Side-chain replacements in a minibinder against QsdR

The target is the QsdR TetR regulatory C-terminal domain-containing protein from Tsukamurella.

Target sequence: MSHPERTDKQIAAIRRAAQWFREGRRIDLGRLATAEGVGRATLYRWFEGREQVVGEAIWLGIAQAIARVEAAEPVRDRPAFVRSFRRLAHEVREYPPLAGFASDEPEFAMRVLQSGGSVVQARLIAWVDDWLADIAVPGVDGARGVARGDLAYAIVRIAESFLWSDMIIGTPPQPDKAAALVELLLDGASAPADG

Starting binder sequence: MSLIERLAAAPGRAVYELEVEGVTYEVEVIAYTNFVLAKARRKGEDPVVPVVMGLLESNDPEARAAVIREVLAELRERLAEELRR

Predicted complex (target, then binder):
Amino acid sequence: MSHPERTDKQIAAIRRAAQWFREGRRIDLGRLATAEGVGRATLYRWFEGREQVVGEAIWLGIAQAIARVEAAEPVRDRPAFVRSFRRLAHEVREYPPLAGFASDEPEFAMRVLQSGGSVVQARLIAWVDDWLADIAVPGVDGARGVARGDLAYAIVRIAESFLWSDMIIGTPPQPDKAAALVELLLDGASAPADG
Amino acid sequence: MSLIERLAAAPGRAVYELEVEGVTYEVEVIAYTNFVLAKARRKGEDPVVPVVMGLLESNDPEARAAVIREVLAELRERLAEELRR
Repeated sequence: MSHPERTDKQIAAIRRAAQWFREGRRIDLGRLATAEGVGRATLYRWFEGREQVVGEAIWLGIAQAIARVEAAEPVRDRPAFVRSFRRLAHEVREYPPLAGFASDEPEFAMRVLQSGGSVVQARLIAWVDDWLADIAVPGVDGARGVARGDLAYAIVRIAESFLWSDMIIGTPPQPDKAAALVELLLDGASAPADG
Repeated sequence: MSLIERLAAAPGRAVYELEVEGVTYEVEVIAYTNFVLAKARRKGEDPVVPVVMGLLESNDPEARAAVIREVLAELRERLAEELRR
């Protein structure tokens, strides 16, 4: 099996898991392996367990949401980025399968969404980093000792703190506050450094 | 190098014109580290047709280019379908 063919099979498994997630179905690895026509050992080798499979499935849904937000408004500057971040935050917060998942499996959901090994967190950080590079935020790289990657990490952590606050501290999610804090951070990062 | 080769090699975006069944569209394709998306609108008009996306799960430029080609082919198909409505 060539590299593209192996990648295609892994993507197919992710797409099926994502379909099950959208339907509110629990992603069971044994059933996924059967549905994809592979052995359970192969599936575990690909994903190292249920946590990664569910993370990949959730990431696909988030990537699709990002695509919809981008279609609604091109992100070409900081104000557009903040508006698009706010729209995405509301879409994620208001997505019923994710709410159901968090209600049904709260400890597992927290691991999938924001643990140190979370594929969702890693992919979100990479996307924000790409976005920051794309909009050429002045003064980010090298200024004030903050790299673009650190800023991307901070933005994702702000989102996690305010979108998952019901699972963290029992308060209602606050997507608008997350966006307001991201705006403050980006405005500060874009200000001229004291020279 | 081609637009697809450039976007397969590094994150970035490109805009180009595409003709589908006599209608000219402005297409924007955006490649991020872990996914690519493409969208189109009729030249001179505001409505954006459905967006298409694909996951970029490989660091190999040829594998990334293949995904980008699939996304653009799917976009062309959706535009053609919209014109036939």

Every structure and every effect on binding described here comes from computational prediction, not from laboratory measurement.

The first design carries p.Leu37Phe and is predicted to bind the target more tightly than the starting binder. On the binder's third strand, leucine and phenylalanine both rest against Ala67 and Glu70 of a target helix. With the ring in place, binder Tyr32 also meets Glu70, while binder Lys39 trades its salt bridge and hydrogen bond there for contact with target Ala71 and a hydrogen bond to its backbone. The broader side chain may cover the helix better and settle its neighbours. Phe37 is carried forward.

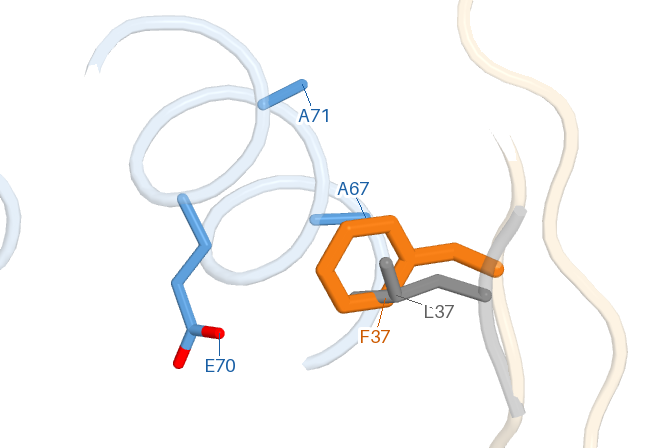
The p.Leu37Phe replacement beside target Ala67, Glu70 and Ala71, with the old side chain gray, the new one orange and target residues blue. The close-ups each come from a single predicted structure, whose polar contacts are dashed; a bond that most other predictions lack is treated as absent in the text.

The affinity of the p.Glu57Tyr design is estimated to be close to that of the best design so far. In a binder loop, Glu57 forms a salt bridge with target Arg123 but sits near the like charge of target Glu56. Tyrosine hydrogen bonds to both, as well as to target Trp59 and the backbone of Arg6. These gains may simply offset the lost salt bridge, and the replacement is not kept.

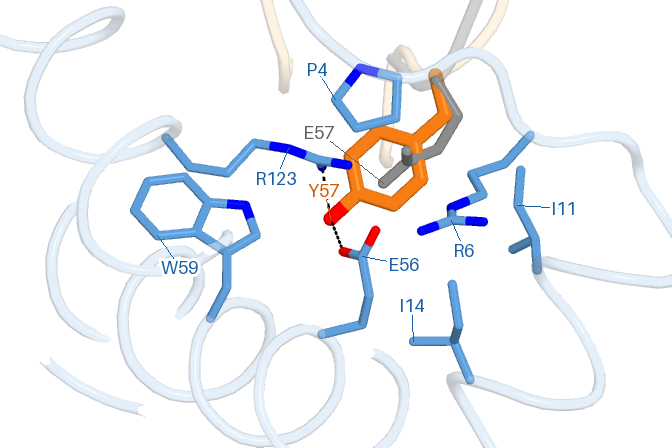
The p.Glu57Tyr replacement among target Arg6, Glu56, Trp59 and Arg123.

Binding is next evaluated for p.Pro11Glu, p.Tyr32Trp and p.Glu57Gln, which together are predicted to hurt it greatly. The binder cannot be placed reliably, so only the old contacts offer clues. Its loop residue Pro11 lies against target Asp130, which could repel a glutamate, and its Tyr32 fits among target Glu70, Trp127 and Asp130, where tryptophan may be too bulky. No single replacement can be blamed.

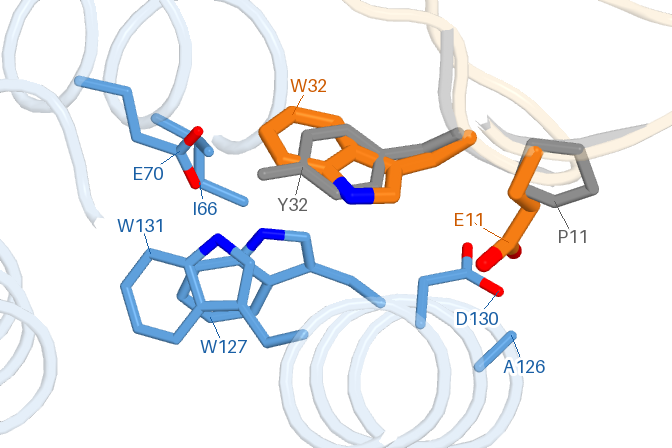
The p.Tyr32Trp and p.Pro11Glu replacements, laid onto the earlier design's pose, near target Glu70, Trp127 and Asp130.

For p.Tyr32Phe, the computed result is a large loss of binding relative to the best design so far. Only a hydroxyl is removed from this binder loop. The ring still touches target Trp127 and Asp130 and now reaches Trp131, but both its hydrogen bond and its packing with Glu70 disappear. Binder Val51 also loses touch with target Ala67 and Ala71. The hydroxyl therefore seems to help seat the binder against this helix.

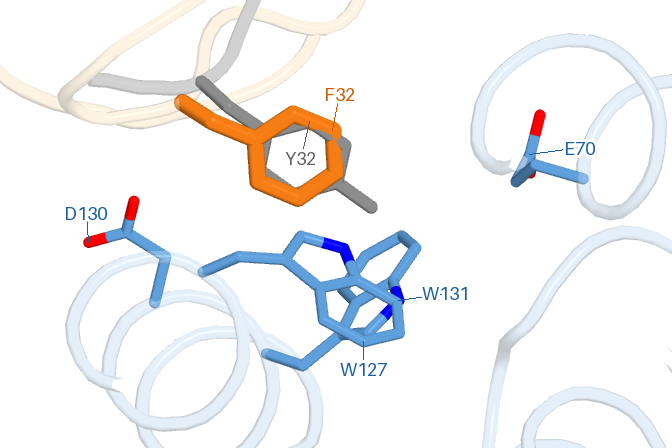
The p.Tyr32Phe replacement with target Glu70, Trp127, Asp130 and Trp131.

The thing to know about p.Pro11Tyr, p.Phe35Tyr and p.Leu55His is that together they sharply weaken the modelled interaction, leaving no dependable arrangement of the complex. In the best design so far, Phe35 on the third strand nestles among target Trp59, Ala63, Ile66 and Trp127, and Leu55 on the fourth meets target Leu60. Burying polar groups on these greasy surfaces is plausibly costly, although the change at binder position 11 may also contribute.

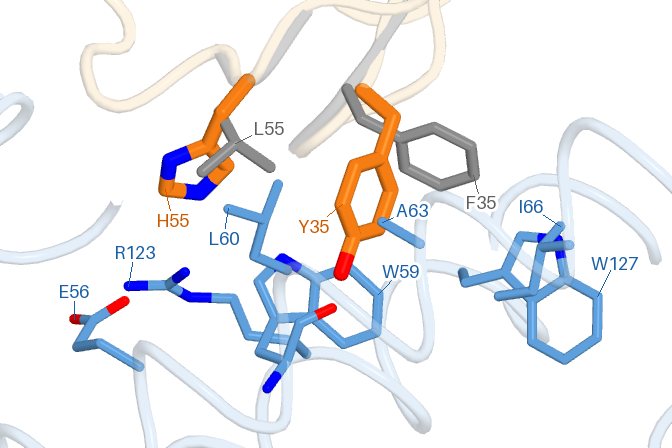
The p.Phe35Tyr and p.Leu55His replacements, laid onto the earlier design's pose, near target Trp59, Leu60, Ile66 and Trp127.

The design combining p.Phe37Glu, p.Lys39Arg and p.Leu55Tyr is expected to bind far less tightly than the best design so far. Its new contacts are too uncertain to read. One suspect is binder Glu37, which puts a negative charge where a ring lay against target Ala67 and the acidic Glu70, but its effect cannot be separated from those of the larger side chains at 39 and 55.

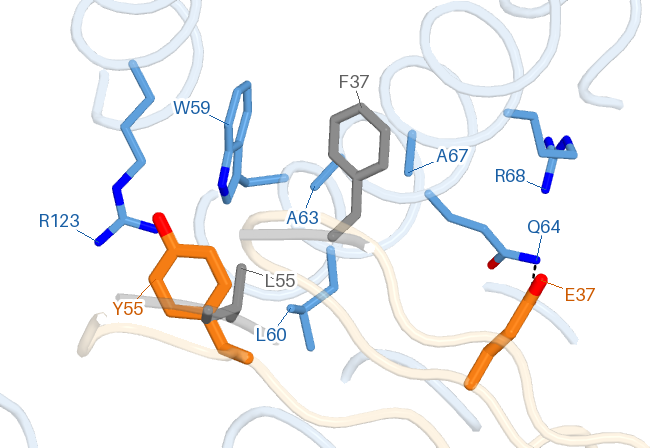
The p.Leu55Tyr and p.Phe37Glu replacements with target Trp59, Leu60, Gln64 and Ala67.

With p.Pro11Gly, p.Lys39Arg and p.Ser58Asp, affinity is estimated to be lower than that of the best design so far. Binder Arg39 preserves lysine's contacts with target Ala71. Glycine, however, gives up proline's contact with target Asp130, and aspartate loses serine's faint brush with target Glu5. A more flexible loop without its proline is one possible cause, though the replacement is not tested alone.

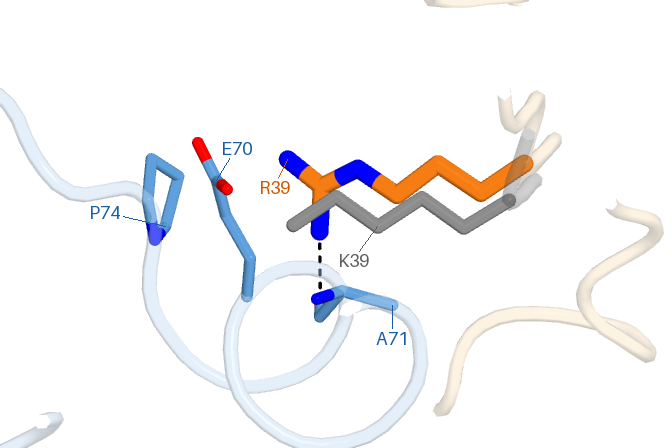
The p.Lys39Arg replacement beside target Glu70, Ala71 and Pro74.

Evaluated together, p.Phe37Tyr, p.Glu57Leu and p.Asn59Pro neither help nor hurt predicted binding. Binder Tyr37 keeps the ring against target Ala67 and Glu70 and adds a hydrogen bond to the latter. Leu57 exchanges glutamate's charged neighbours for target Ile11 and Ile14, and Pro59 drops a hydrogen bond to target Ser2. A second kind of aromatic ring thus appears acceptable at 37, but the best design so far stays unchanged.

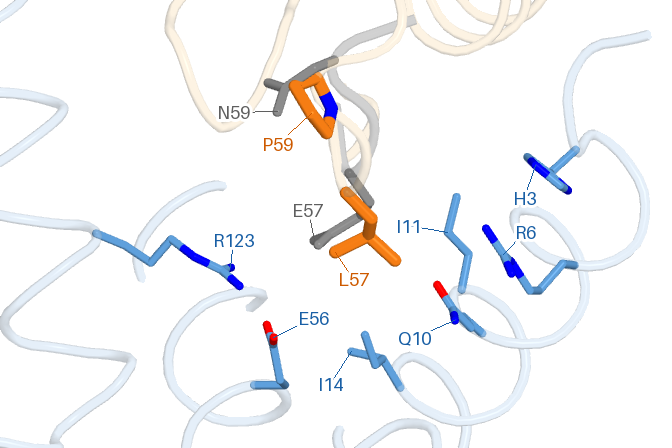
The p.Glu57Leu and p.Asn59Pro replacements near target His3, Arg6, Ile11 and Ile14.

When binding is examined for p.Ala10Pro, p.Asn34Thr and p.Phe37Leu, the prediction is a large loss relative to the best design so far. In the binder's loops, Pro10 only grazes target Asp130, and Thr34 touches target Arg123 as asparagine did. With leucine back at 37, binder Tyr32 no longer leans on target Glu70, and binder Lys39 leaves target Ala71. This reverses the first design's gains and suggests that the ring matters, though the loop replacements may add to the damage.

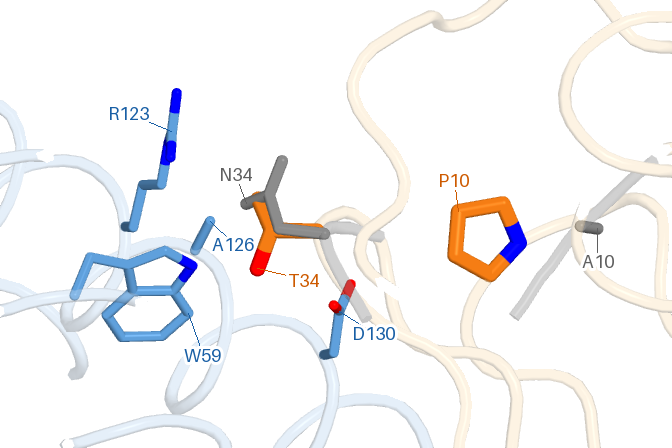
The p.Asn34Thr and p.Ala10Pro replacements with target Trp59, Arg123, Ala126 and Asp130.

What matters about p.Phe35Trp is that it greatly weakens the predicted interaction on its own. No trustworthy placement of the binder emerges. Tryptophan is still aromatic and largely hydrophobic, so the likely problem is fit: the hollow formed by target Trp59, Ala63, Ile66 and Trp127 takes a phenyl ring but may have no room for two fused rings.

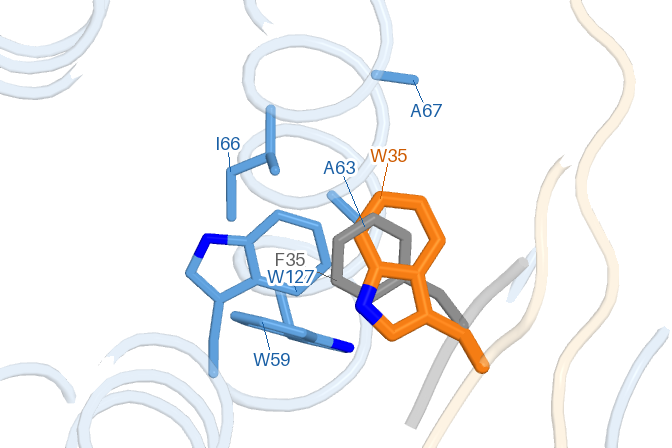
The p.Phe35Trp replacement with target Trp59, Ala63, Ile66 and Trp127.

The p.Thr33Asn design is modelled as binding much less tightly than the best design so far, and its position on the target is unresolved. Binder Thr33, in the loop before the third strand, hydrogen bonds to target Asp130 through both backbone and side chain. Asparagine is also polar, but it is longer and lacks threonine's branch near the backbone, so it probably cannot reproduce that geometry.

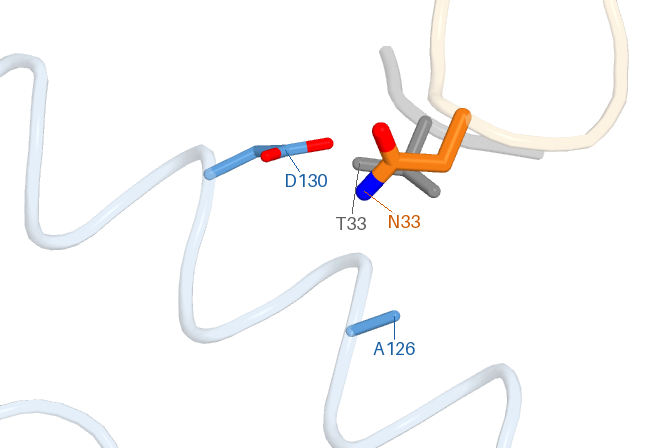
The p.Thr33Asn replacement beside target Ala126 and Asp130.

For p.Asn59Pro alone, estimated affinity is about level with that of the best design so far. This binder loop residue loses its hydrogen bond to target Ser2 and only brushes His3, while binder Glu57 gains a salt bridge with target Arg6. The bond to the tip of the target chain may be worth little, or the new bridge may compensate. Asn59 is retained.

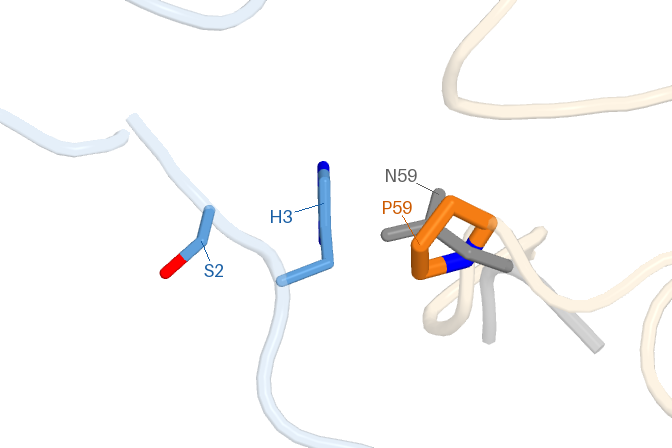
The p.Asn59Pro replacement near target Ser2 and His3.

Binding is then evaluated for p.Phe35His, p.Val51Ile and p.Glu57His, which are computed to hurt it severely. Binder His35 keeps phenylalanine's other partners but loses target Trp59. In the binder's loops, Ile51 holds target Ala71 but loses Ala67, and His57 lacks the salt bridge to target Arg123. Since other designs tolerate losing that bridge, a smaller, polar ring in the hydrophobic hollow is a likelier cause, with Ile51 possibly contributing.

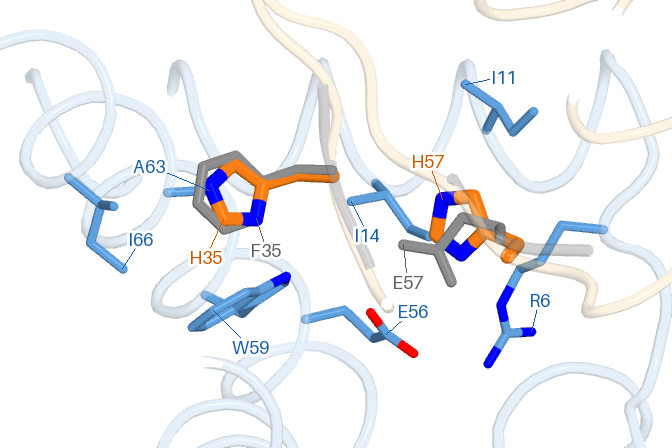
The p.Glu57His and p.Phe35His replacements with target Arg6, Ile11, Trp59, Ala63 and Ile66.

For p.Asn34Lys, p.Phe37Leu and p.Lys39Glu, the result is a steep drop in predicted binding from the best design so far, with no reliable picture of the complex. Besides removing the binder's ring at 37, the design puts a positive charge where Asn34 met target Arg123 and a negative one near target Glu70. Repulsion at either site is a reasonable guess.

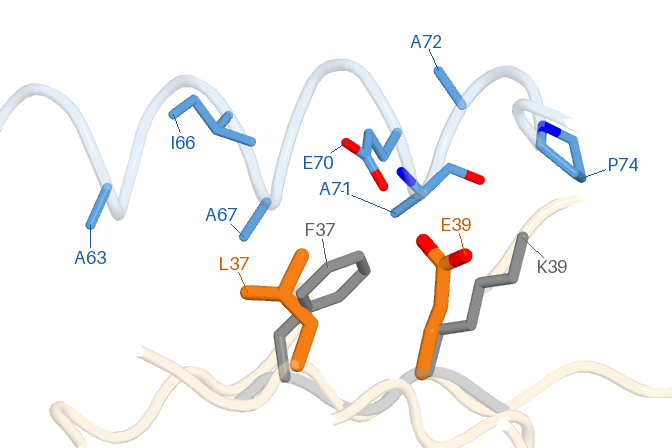
The p.Phe37Leu and p.Lys39Glu replacements, laid onto the earlier design's pose, near target Ala67, Glu70 and Ala71.

The thing to know about p.Asn34His, p.Lys39Tyr and p.Glu57Tyr is that together they strengthen the predicted interaction over the best design so far. Binder His34 keeps target Arg123 and adds His3, while Tyr39 lies against target Ala71 without lysine's hydrogen bond. Binder Tyr57 gives up the salt bridge, escapes the like charge of target Glu56, and extends its contact from Arg6 and Ile11 to Ile14. Binder Leu55 also gains target Trp59. Wider coverage by rings may explain the gain, but Tyr57 alone made no clear difference, and no single replacement can take the credit. All three are kept.

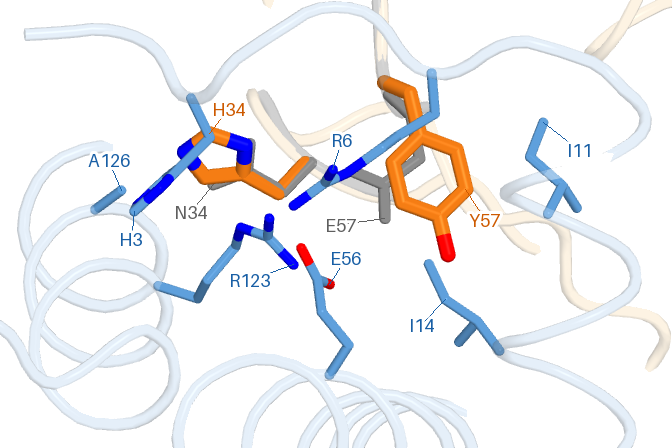
The p.Glu57Tyr and p.Asn34His replacements among target His3, Arg6, Ile11, Ile14 and Arg123.

The best design overall carries p.Asn34His, p.Leu37Phe, p.Lys39Tyr and p.Glu57Tyr. It is predicted to bind far better than the starting binder, and its interface is modelled with confidence.

Final binder sequence: MSLIERLAAAPGRAVYELEVEGVTYEVEVIAYTHFVFAYARRKGEDPVVPVVMGLLYSNDPEARAAVIREVLAELRERLAEELRR

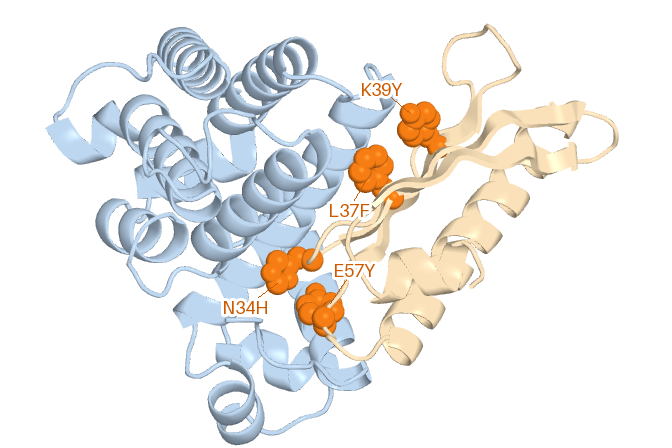
The whole final complex, with the target pale blue, the binder pale orange and side chains that differ from the start as orange spheres.

The predictions favor a binder built around Tyr32, Thr33 and Phe35, where even conservative single replacements are very costly. Position 32 wants a ring against target Trp127 with a hydroxyl for Glu70, position 33 a compact hydrogen bond donor for target Asp130, and position 35 a plain phenyl ring for the hydrophobic hollow. At binder position 37, phenylalanine is favored over leucine against target Ala67 and Glu70, and tyrosine appears tolerated.

Around this core, the favored binder keeps nonpolar Pro11, Val51, Met53 and Leu55, along with salt bridges from Arg13 to target Asp134 and from Glu28 to target Arg76, although none is tested alone. Binder positions 57 and 59 are more forgiving, and rings at 34, 39 and 57 are favored as a set. The predictions argue against extra bulk at 35, losing the hydroxyl at 32 and swapping Thr33 for asparagine. Less certainly, since the evidence comes from combined replacements, they also discourage polar groups on the hydrophobic patch and new like charges beside target Glu70, Arg123 or Asp130.